The surface that this nanobody covers on its target, a TfoX C-terminal domain-containing protein from Actinomycetota, is mostly helical. Arginines and a glutamine sit among small and medium hydrophobic side chains, with proline-containing loops alongside.

The target sequence: MTAPDCAFGLTKLPNIGKQTAALLEAAGIATPAELRRVGSVDAAVRMAAVRPDDPPCRSMLSGLEGAIRGVRWHVIPQHQREALWREYQLRLAAQARQAGESPG

The starting nanobody: QVQLVESGGGLVQAGGSLRLSCAASRSTFSIAIMGWYRQAPGKQRELVADIYDDELAEYADSVKGRFTIARDNAKNTAYLQMNSLKPEDTAVYYCNAFLIGGGLRWLWGQGTQVTVSS

The two are predicted to dock like this:
């Protein structure tokens, strides 16, 4: 591991504050290198599993992608942020359907 | 508690039109996906149309060009305009929505009968 990734962890990344870092850690993602390997959408899905009552919102997902790219989230073009958001929603919806939900 | 309230079904002659509505009761949560499934007697439930919160819509091949889905996010309401109806469209139509927040869950409406006579 490189010293920057290892020594200070997630809060050194753009867009990542203490609360987001804690949720990432709870989801099993403790370092910048791990976040980059996992990717923003997959990370958000894992974070949602940890906190299903208050899952990552649109801005938090964009923040994760910005952190991975090393930029503030607003630098990411809006159409790319929307595509990530749609992918994330589809992943959550598919998982909830596989968990056996049926018409009541 | 969020519930889906459906309306707009009924009996119509082939070639006619119907418009279904599905309103989510007041919700503090995000409604990511709204749509319709249908189930004819003796058949499996099938997707008719979905619409995302950015208004991107997807349709089953059997209804493309005849059905149009839209949503009004301010009212948490989706609409299914069904034109050029065929007897094969006869089914119970179920509104469906995926909520994010307060849990991650699919909600289903009670179903609305649509009957298309020849």
């Amino acid at each position: 591991m490189t010293a920057p990734d290892c020594a200070f962890g997630l809060t050194k990344l753009p867009n990542i504050g203490k609360q987001t870092a804690a949720l990432l850690e709870a989801a099993g993602i403790a370092t910048p290198a791990e976040l980059r390997r996992v990717g923003s959408v997959d990370a958000a899905v894992r974070m949602a599993a940890v906190r299903p009552d208050d899952p990552p919102c649109r801005s938090m997902l964009s923040g994760l992608e910005g952190a991975i790219r090393g930029v503030r989230w607003h630098v990411i073009p809006q159409h790319q942020r929307e595509a990530l958001w749609r992918e994330y929603q589809l992943r959550l919806a598919a998982q909830a359907r596989q968990a056996g939900e049926s018409p009541g | 508690q969020v519930q889906l309230v459906e309306s707009g079904g009924g009996l119509v002659q082939a070639g006619g039109s119907l418009r279904l509505s599905c309103a989510a009761s007041r919700s503090t949560f995000s409604i990511a996906i709204m749509g319709w499934y249908r189930q004819a007697p003796g058949k499996q439930r099938e997707l008719v149309a979905d619409i995302y919160d950015d208004e991107l819509a997807e349709y089953a091949d059997s209804v493309k060009g005849r059905f149009t889905i839209a949503r009004d996010n301010a009212k948490n309401t989706a609409y299914l305009q069904m034109n050029s109806l065929k007897p094969e469209d006869t089914a119970v139509y179920y509104c469906n929505a995926f909520l994010i927040g307060g849990g991650l869950r699919w909600l289903w409406g009670q179903g609305t009968q649509v009957t298309v006579s020849s």

None of these binders has been made or tested, and every structure and binding effect is a computed prediction. Residues are numbered sequentially along each chain, not by an antibody scheme. A script picks the replacements and applies them to the current lead, initially the starting nanobody.

The first design combines L56G in CDR2 with F98V in CDR3. Leu56 rests against target Arg86, while Phe98 covers target Leu92, Ala93 and Ala96. With both replacements present, predicted binding appears greatly diminished. No reliable bound structure emerges. Both changes remove hydrophobic surface, a plausible cause, though their effects cannot be separated.

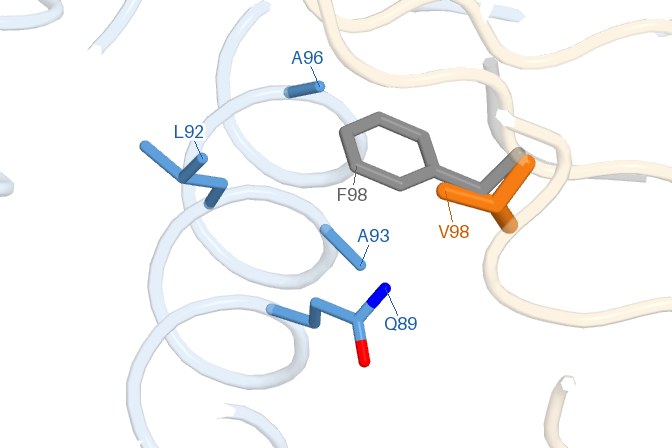
F98V overlaid on the earlier pose, with the old side chain gray, the new one orange, and target Gln89, Leu92, Ala93 and Ala96 blue. The close-ups each come from a single predicted structure, whose polar contacts are dashed; only those that persist from model to model count as bonds in the text.

D53F and L56Q both alter CDR2. The binder's Asp53 forms a salt bridge with target Arg58 and hydrogen bonds with target Trp85 and Gln89, and Leu56 meets target Arg86. Adding the pair is expected to make binding much weaker. The new contacts are uncertain, but phenylalanine can supply neither the charge nor the hydrogen bonds of a carboxylate.

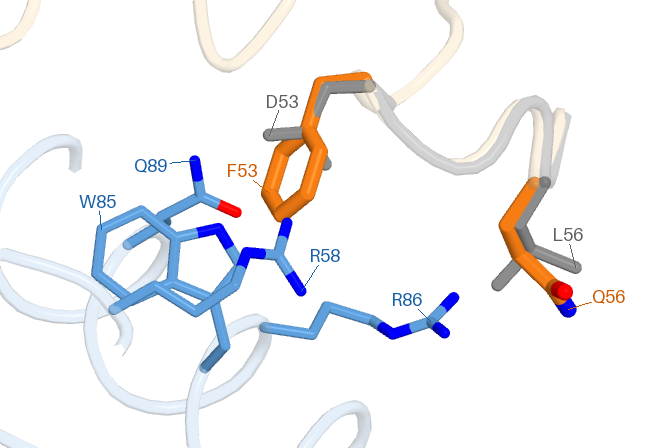
D53F and L56Q overlaid on the earlier pose, with target Arg58, Trp85, Arg86 and Gln89.

Next come L56E and L104K. Leu56 lies against target Arg86, and Leu104, in CDR3, against target Pro52, Pro55 and Leu92. In simulations of the complex, this variant is predicted to bind far less favorably than the current lead and finds no convincing position. Glutamate might pair with an arginine, but any such gain may be outweighed by lost packing or by putting lysine's charge on a nonpolar patch.

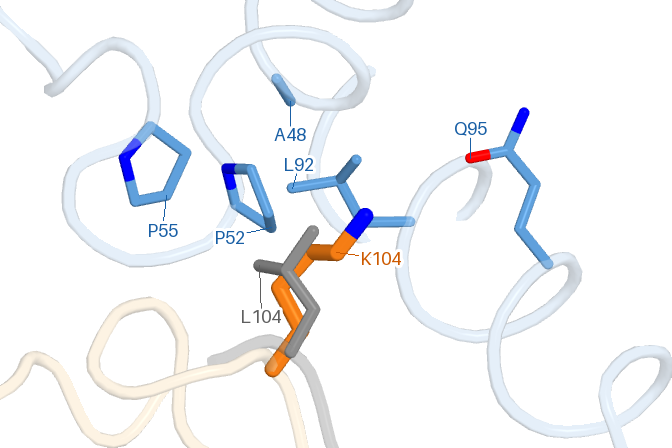
L104K among target Ala48, Pro52, Pro55, Leu92 and Gln95.

A32L enlarges a CDR1 residue whose methyl group touches target Gln89. With this replacement, the binder's hold is predicted to loosen. The model cannot place the binder with confidence, but a branched side chain may be hard to fit so close to the helix.

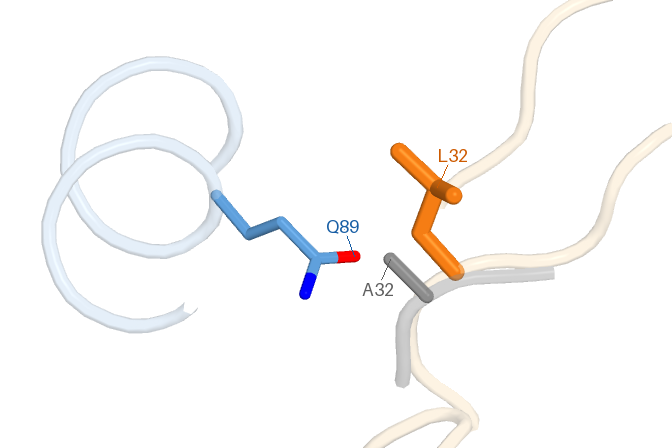
A32L beside target Gln89.

Y52H and L56I change two CDR2 residues that contact target Arg86, with Tyr52 also reaching target Leu90. As long as both are included, the binder is expected to underperform the current lead. Its placement is unresolved. A smaller, more polar ring and a differently branched neighbor might cover this part of the helix less well.

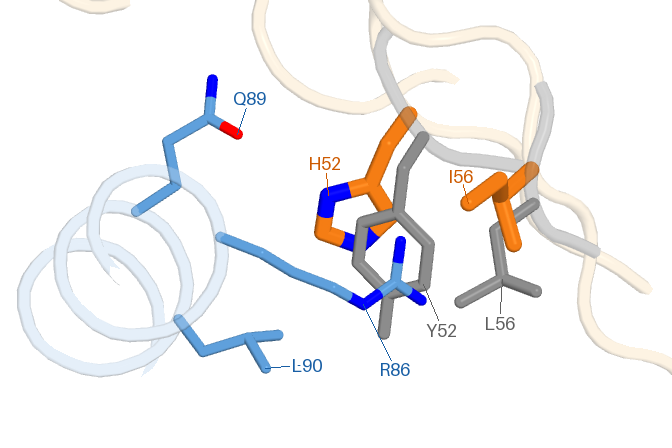
Y52H and L56I near target Arg86, Gln89 and Leu90.

In CDR3, F98I replaces the ring lying over target Leu92, Ala93 and Ala96, and G103N replaces a glycine whose backbone hydrogen bonds to that of target Pro52. In their presence, computed binding appears sharply diminished, with no dependable pose. Isoleucine lacks the ring's flat face, and asparagine may restrict the loop's shape, so either could contribute.

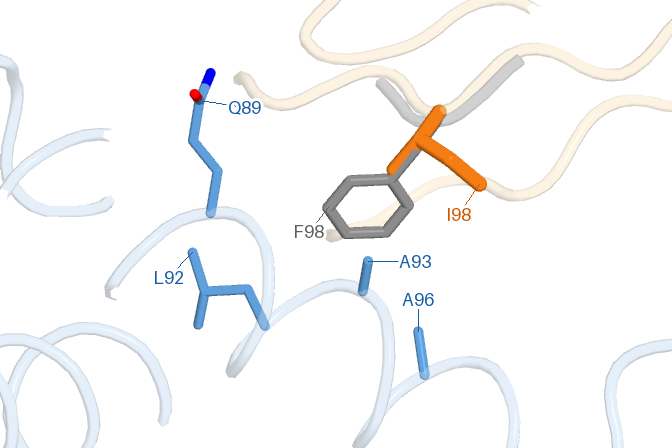
F98I overlaid on the earlier pose, with target Gln89, Leu92, Ala93 and Ala96.

F98Y adds only a hydroxyl to the ring that meets target Leu92, Ala93 and Ala96. This should make binding much weaker, according to the prediction. There is no trustworthy structure to inspect, but a snug nonpolar site may offer the hydroxyl neither room nor a hydrogen bond partner.

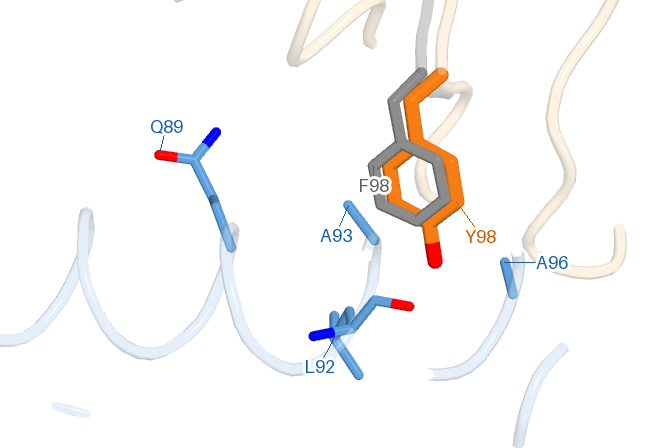
F98Y with target Gln89, Leu92, Ala93 and Ala96.

Y52H now appears alone, replacing the tyrosine that leans on target Arg86 and Leu90. In simulations, the variant is predicted to bind less favorably than the current lead. Its contacts are unclear, but histidine is unfavorable here even with Leu56 intact, perhaps because it offers less hydrophobic surface.

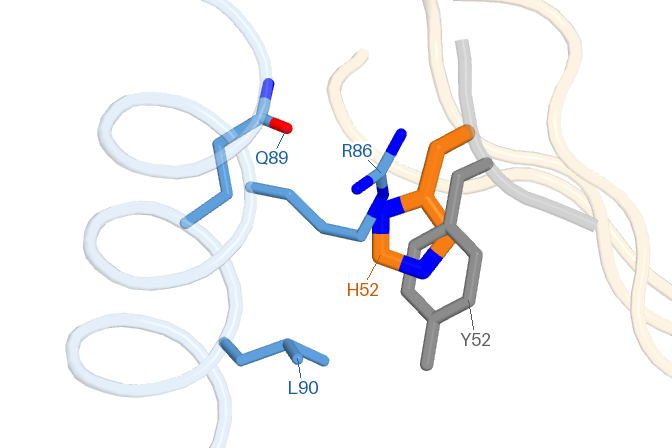
Y52H near target Arg86, Gln89 and Leu90.

Y52F takes the hydroxyl off that same tyrosine, while E55S changes a CDR2 residue with no consistent target contact. With both in place, the binder's predicted grip stays about the same, and neither is kept. Phe52 still meets target Arg86 and Leu90 and also touches Gln89, while Ser55 finds no regular partner. The six-membered ring seems to matter more than its hydroxyl.

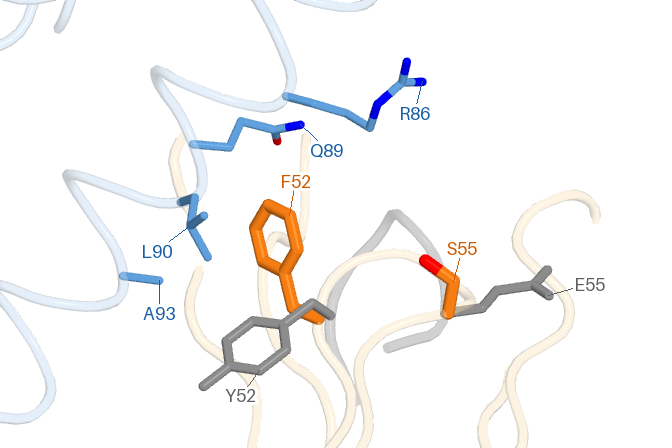
Y52F and E55S, with the old binder overlaid on the new pose, near target Arg86, Gln89, Leu90 and Ala93.

D53T replaces the binder's aspartate that links target Arg58, Trp85 and Gln89. With threonine included, the binder is predicted to trail the current lead. No clear pose results. A short, neutral side chain cannot form the salt bridge, which probably accounts for some of the loss.

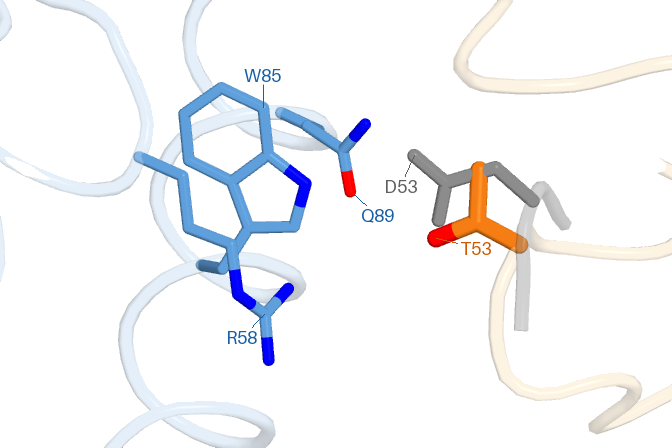
D53T with target Arg58, Trp85 and Gln89.

I33Y changes a CDR1 isoleucine that only grazes target Leu90 and Ala93. In its presence, modelled binding appears greatly reduced. The binder's position is uncertain and the light original contacts explain little, though tyrosine may simply be too large for the space.

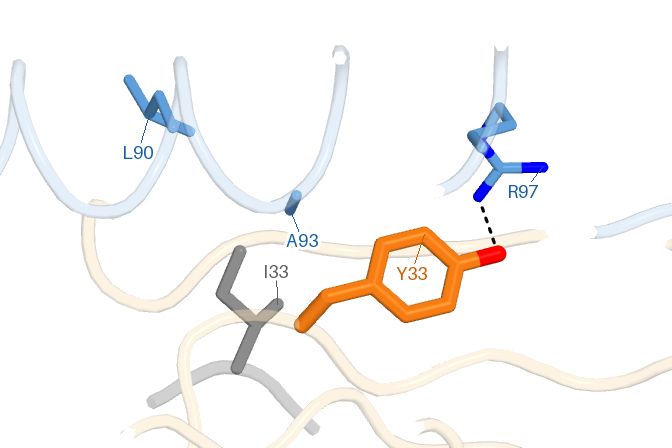
I33Y near target Leu90, Ala93 and Arg97.

L56R replaces the leucine on target Arg86, and G101I replaces a CDR3 glycine that brushes the target's Asp53 and Pro55. Adding both is expected to weaken binding considerably, and no reliable complex emerges. Repulsion between arginines is one possible cause, and crowding or stiffening of the CDR3 loop is another.

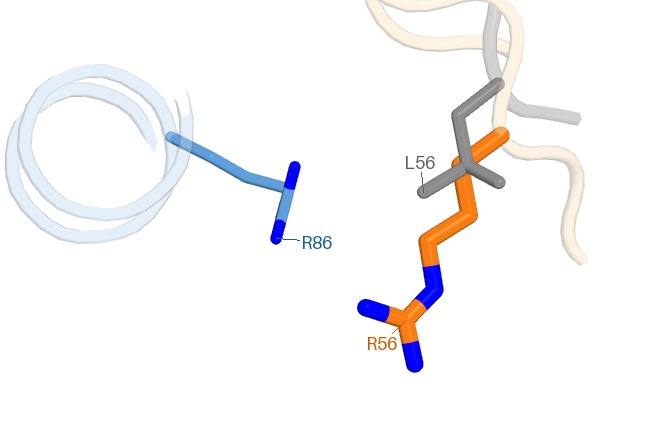
L56R beside target Arg86.

A32M puts a long, flexible side chain in place of the alanine touching target Gln89. In simulations, this design is predicted to bind about as favorably as the current lead, which stays unchanged. Met32 reaches target Trp85 as well as Gln89. However, the binder's Gly102 and Gly103 lose their backbone hydrogen bonds to target Asp53 and Pro52, and Leu104 loses contact with that proline. The gain and losses may roughly cancel.

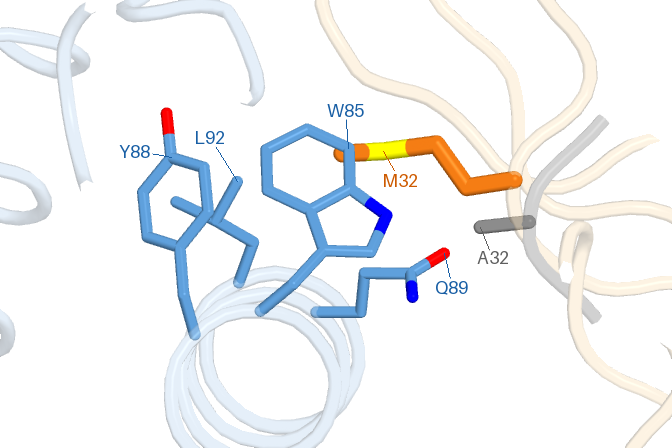
A32M with target Trp85, Tyr88, Gln89 and Leu92.

A32G removes the methyl group that meets target Gln89. Provided glycine is present, the binder's hold is predicted to tighten, and this design becomes the current lead. Gly32 itself hardly contacts the glutamine, but its neighbor Ile33 now presses against it and makes a hydrogen bond to it through the backbone. The binder's Asp54 also gains packing against target Arg86. Losing the methyl probably lets the CDR1 backbone settle closer to the helix.

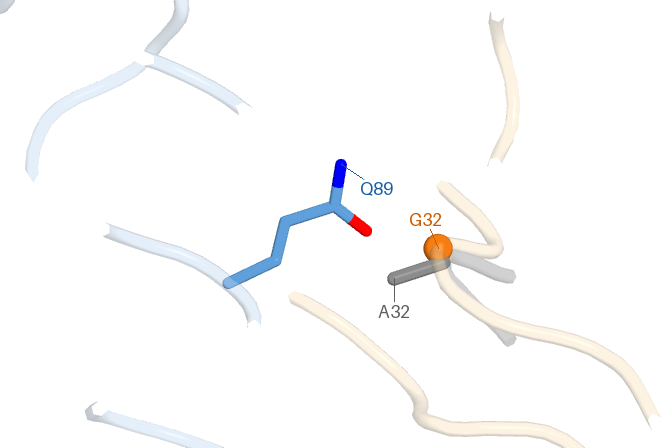
A32G beside target Gln89.

On that background, L104Q replaces the leucine lying against target Pro52, Pro55 and Leu92. As long as it is included, the binder is expected to outbind the current lead, so it is carried forward with A32G. Gln104 keeps the contacts with target Pro55 and Leu92 and hydrogen bonds to the backbone of Pro52. Glutamine may suit this spot because its methylene groups can pack while its uncharged tip reaches a carbonyl.

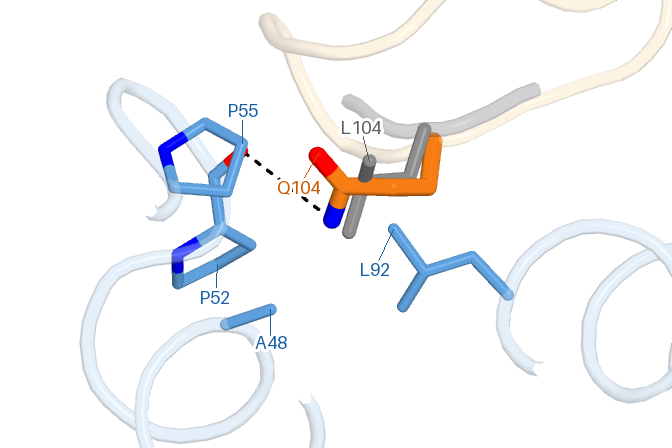
L104Q among target Ala48, Pro52, Pro55 and Leu92.

Y52S and F98L replace two aromatic residues, Tyr52 on target Arg86 and Leu90, and Phe98 on target Leu92, Ala93 and Ala96. With the pair present, predicted binding appears much diminished. The model settles on no firm arrangement. Removing both rings probably strips away much of the packing along the helix, though the share of each is unknown.

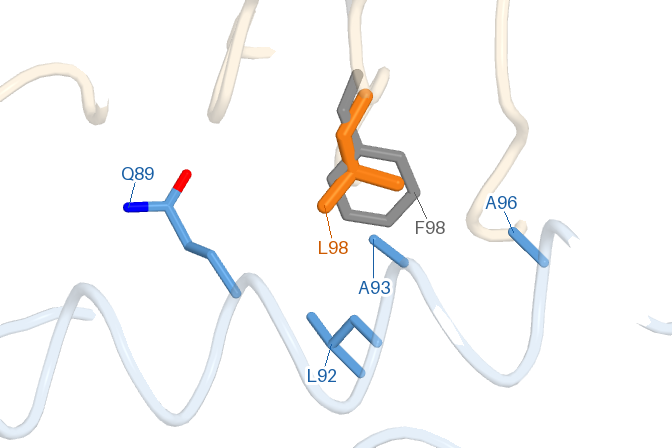
F98L with target Gln89, Leu92, Ala93 and Ala96.

Another design pairs Y52F with D53E. The binder's Tyr52 contacts target Arg86 and Leu90, and its Asp53 engages target Arg58, Trp85 and Gln89. Adding the two should make binding tighter, by the computation, and both join A32G and L104Q in the current lead. Phe52 and Glu53 keep the same partners, salt bridge included, so the contacts alone do not explain the gain. Glutamate's longer reach may improve the geometry, and Y52F made little difference alongside E55S, but neither replacement is isolated here.

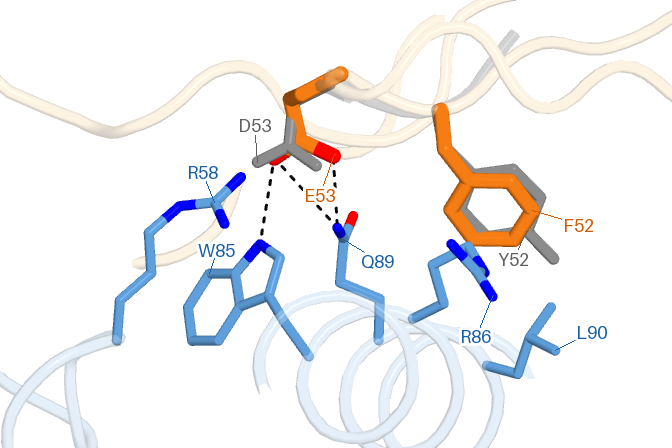
Y52F and D53E with target Arg58, Trp85, Arg86, Gln89 and Leu90.

N96G removes a side chain at the base of CDR3 that has no lasting contact with the target. In simulations, the variant's computed binding is less favorable than that of the current lead. Gly96 has no regular partner either, yet the binder's Asp54 loses its packing against target Arg86, and Gly102 loses its backbone hydrogen bond to target Asp53. Asn96 may help hold the binding loops in shape from behind.

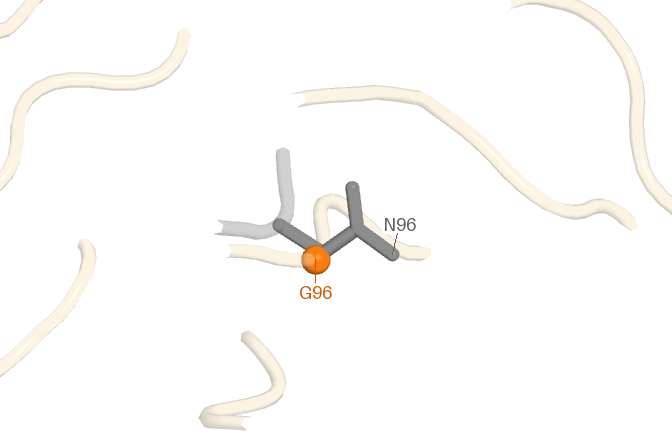
N96G, with no target residue close enough to be drawn.

G101Y and Q104I both alter CDR3. In the current lead, Gly101 skims target Pro52, Asp53 and Pro55, and Gln104 rests on target Pro55 and Leu92. With these replacements, the binder's hold is predicted to loosen. Tyr101 contacts target Cys57 and Trp85 and hydrogen bonds to the backbone of Arg58, Ile104 keeps glutamine's partners, and Ile100 gains target Pro55, Tyr88 and Leu92. But Gly102 and Gly103 lose their backbone hydrogen bonds to the target loop, which suggests that the extra packing does not repay the lost pairing.

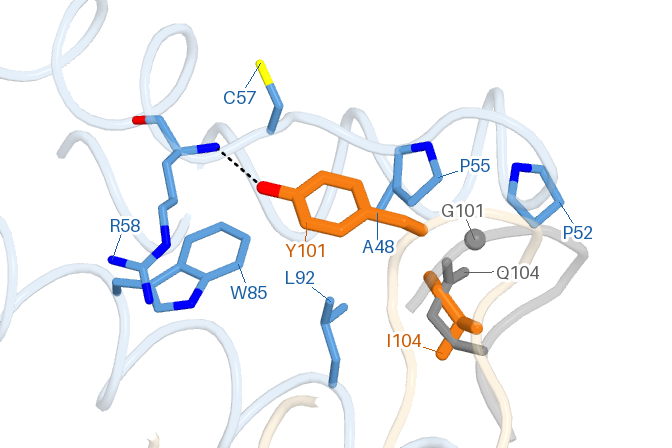
G101Y and Q104I with target Ala48, Pro52, Pro55, Cys57, Arg58, Trp85 and Leu92.

The best design overall carries A32G, Y52F, D53E and L104Q. It is predicted to bind far better than the starting nanobody, and its interface is modelled with confidence.

Its sequence: QVQLVESGGGLVQAGGSLRLSCAASRSTFSIGIMGWYRQAPGKQRELVADIFEDELAEYADSVKGRFTIARDNAKNTAYLQMNSLKPEDTAVYYCNAFLIGGGQRWLWGQGTQVTVSS

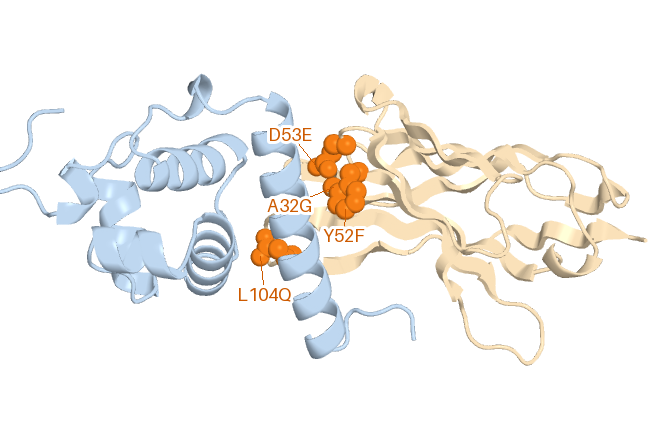
The whole final complex, with the target pale blue, the binder pale orange, and the side chains that differ from the start as orange spheres.

Along the target's helix, the predictions favor a close fit and plain aromatic rings. Binder position 98 does best as phenylalanine over target Leu92 and Ala93, where even an added hydroxyl is costly. Position 52 suits phenylalanine or tyrosine against target Arg86 and Leu90, and histidine does less well. Glycine at 32 appears to let the backbone of Ile33 reach target Gln89, whereas leucine at 32 and tyrosine at 33 are disfavored.

The target's arginines call for acidic partners in these models: Glu53 for target Arg58, with hydrogen bonds to Trp85 and Gln89, and Asp54 for target Arg86. Keeping the binder's Leu56 is prudent, although it is only ever replaced together with another residue.

At the target's loop, the predictions favor keeping the binder's Gly102 and Gly103 paired with the backbone of Asp53 and Pro52, and retaining Asn96 at the base of CDR3. Position 104 suits neutral glutamine against target Pro55 and Leu92, though its hydrogen bond to Pro52 does not persist in the final model. Bulky replacements that add contacts at the price of that backbone pairing bring no predicted gain and are best avoided.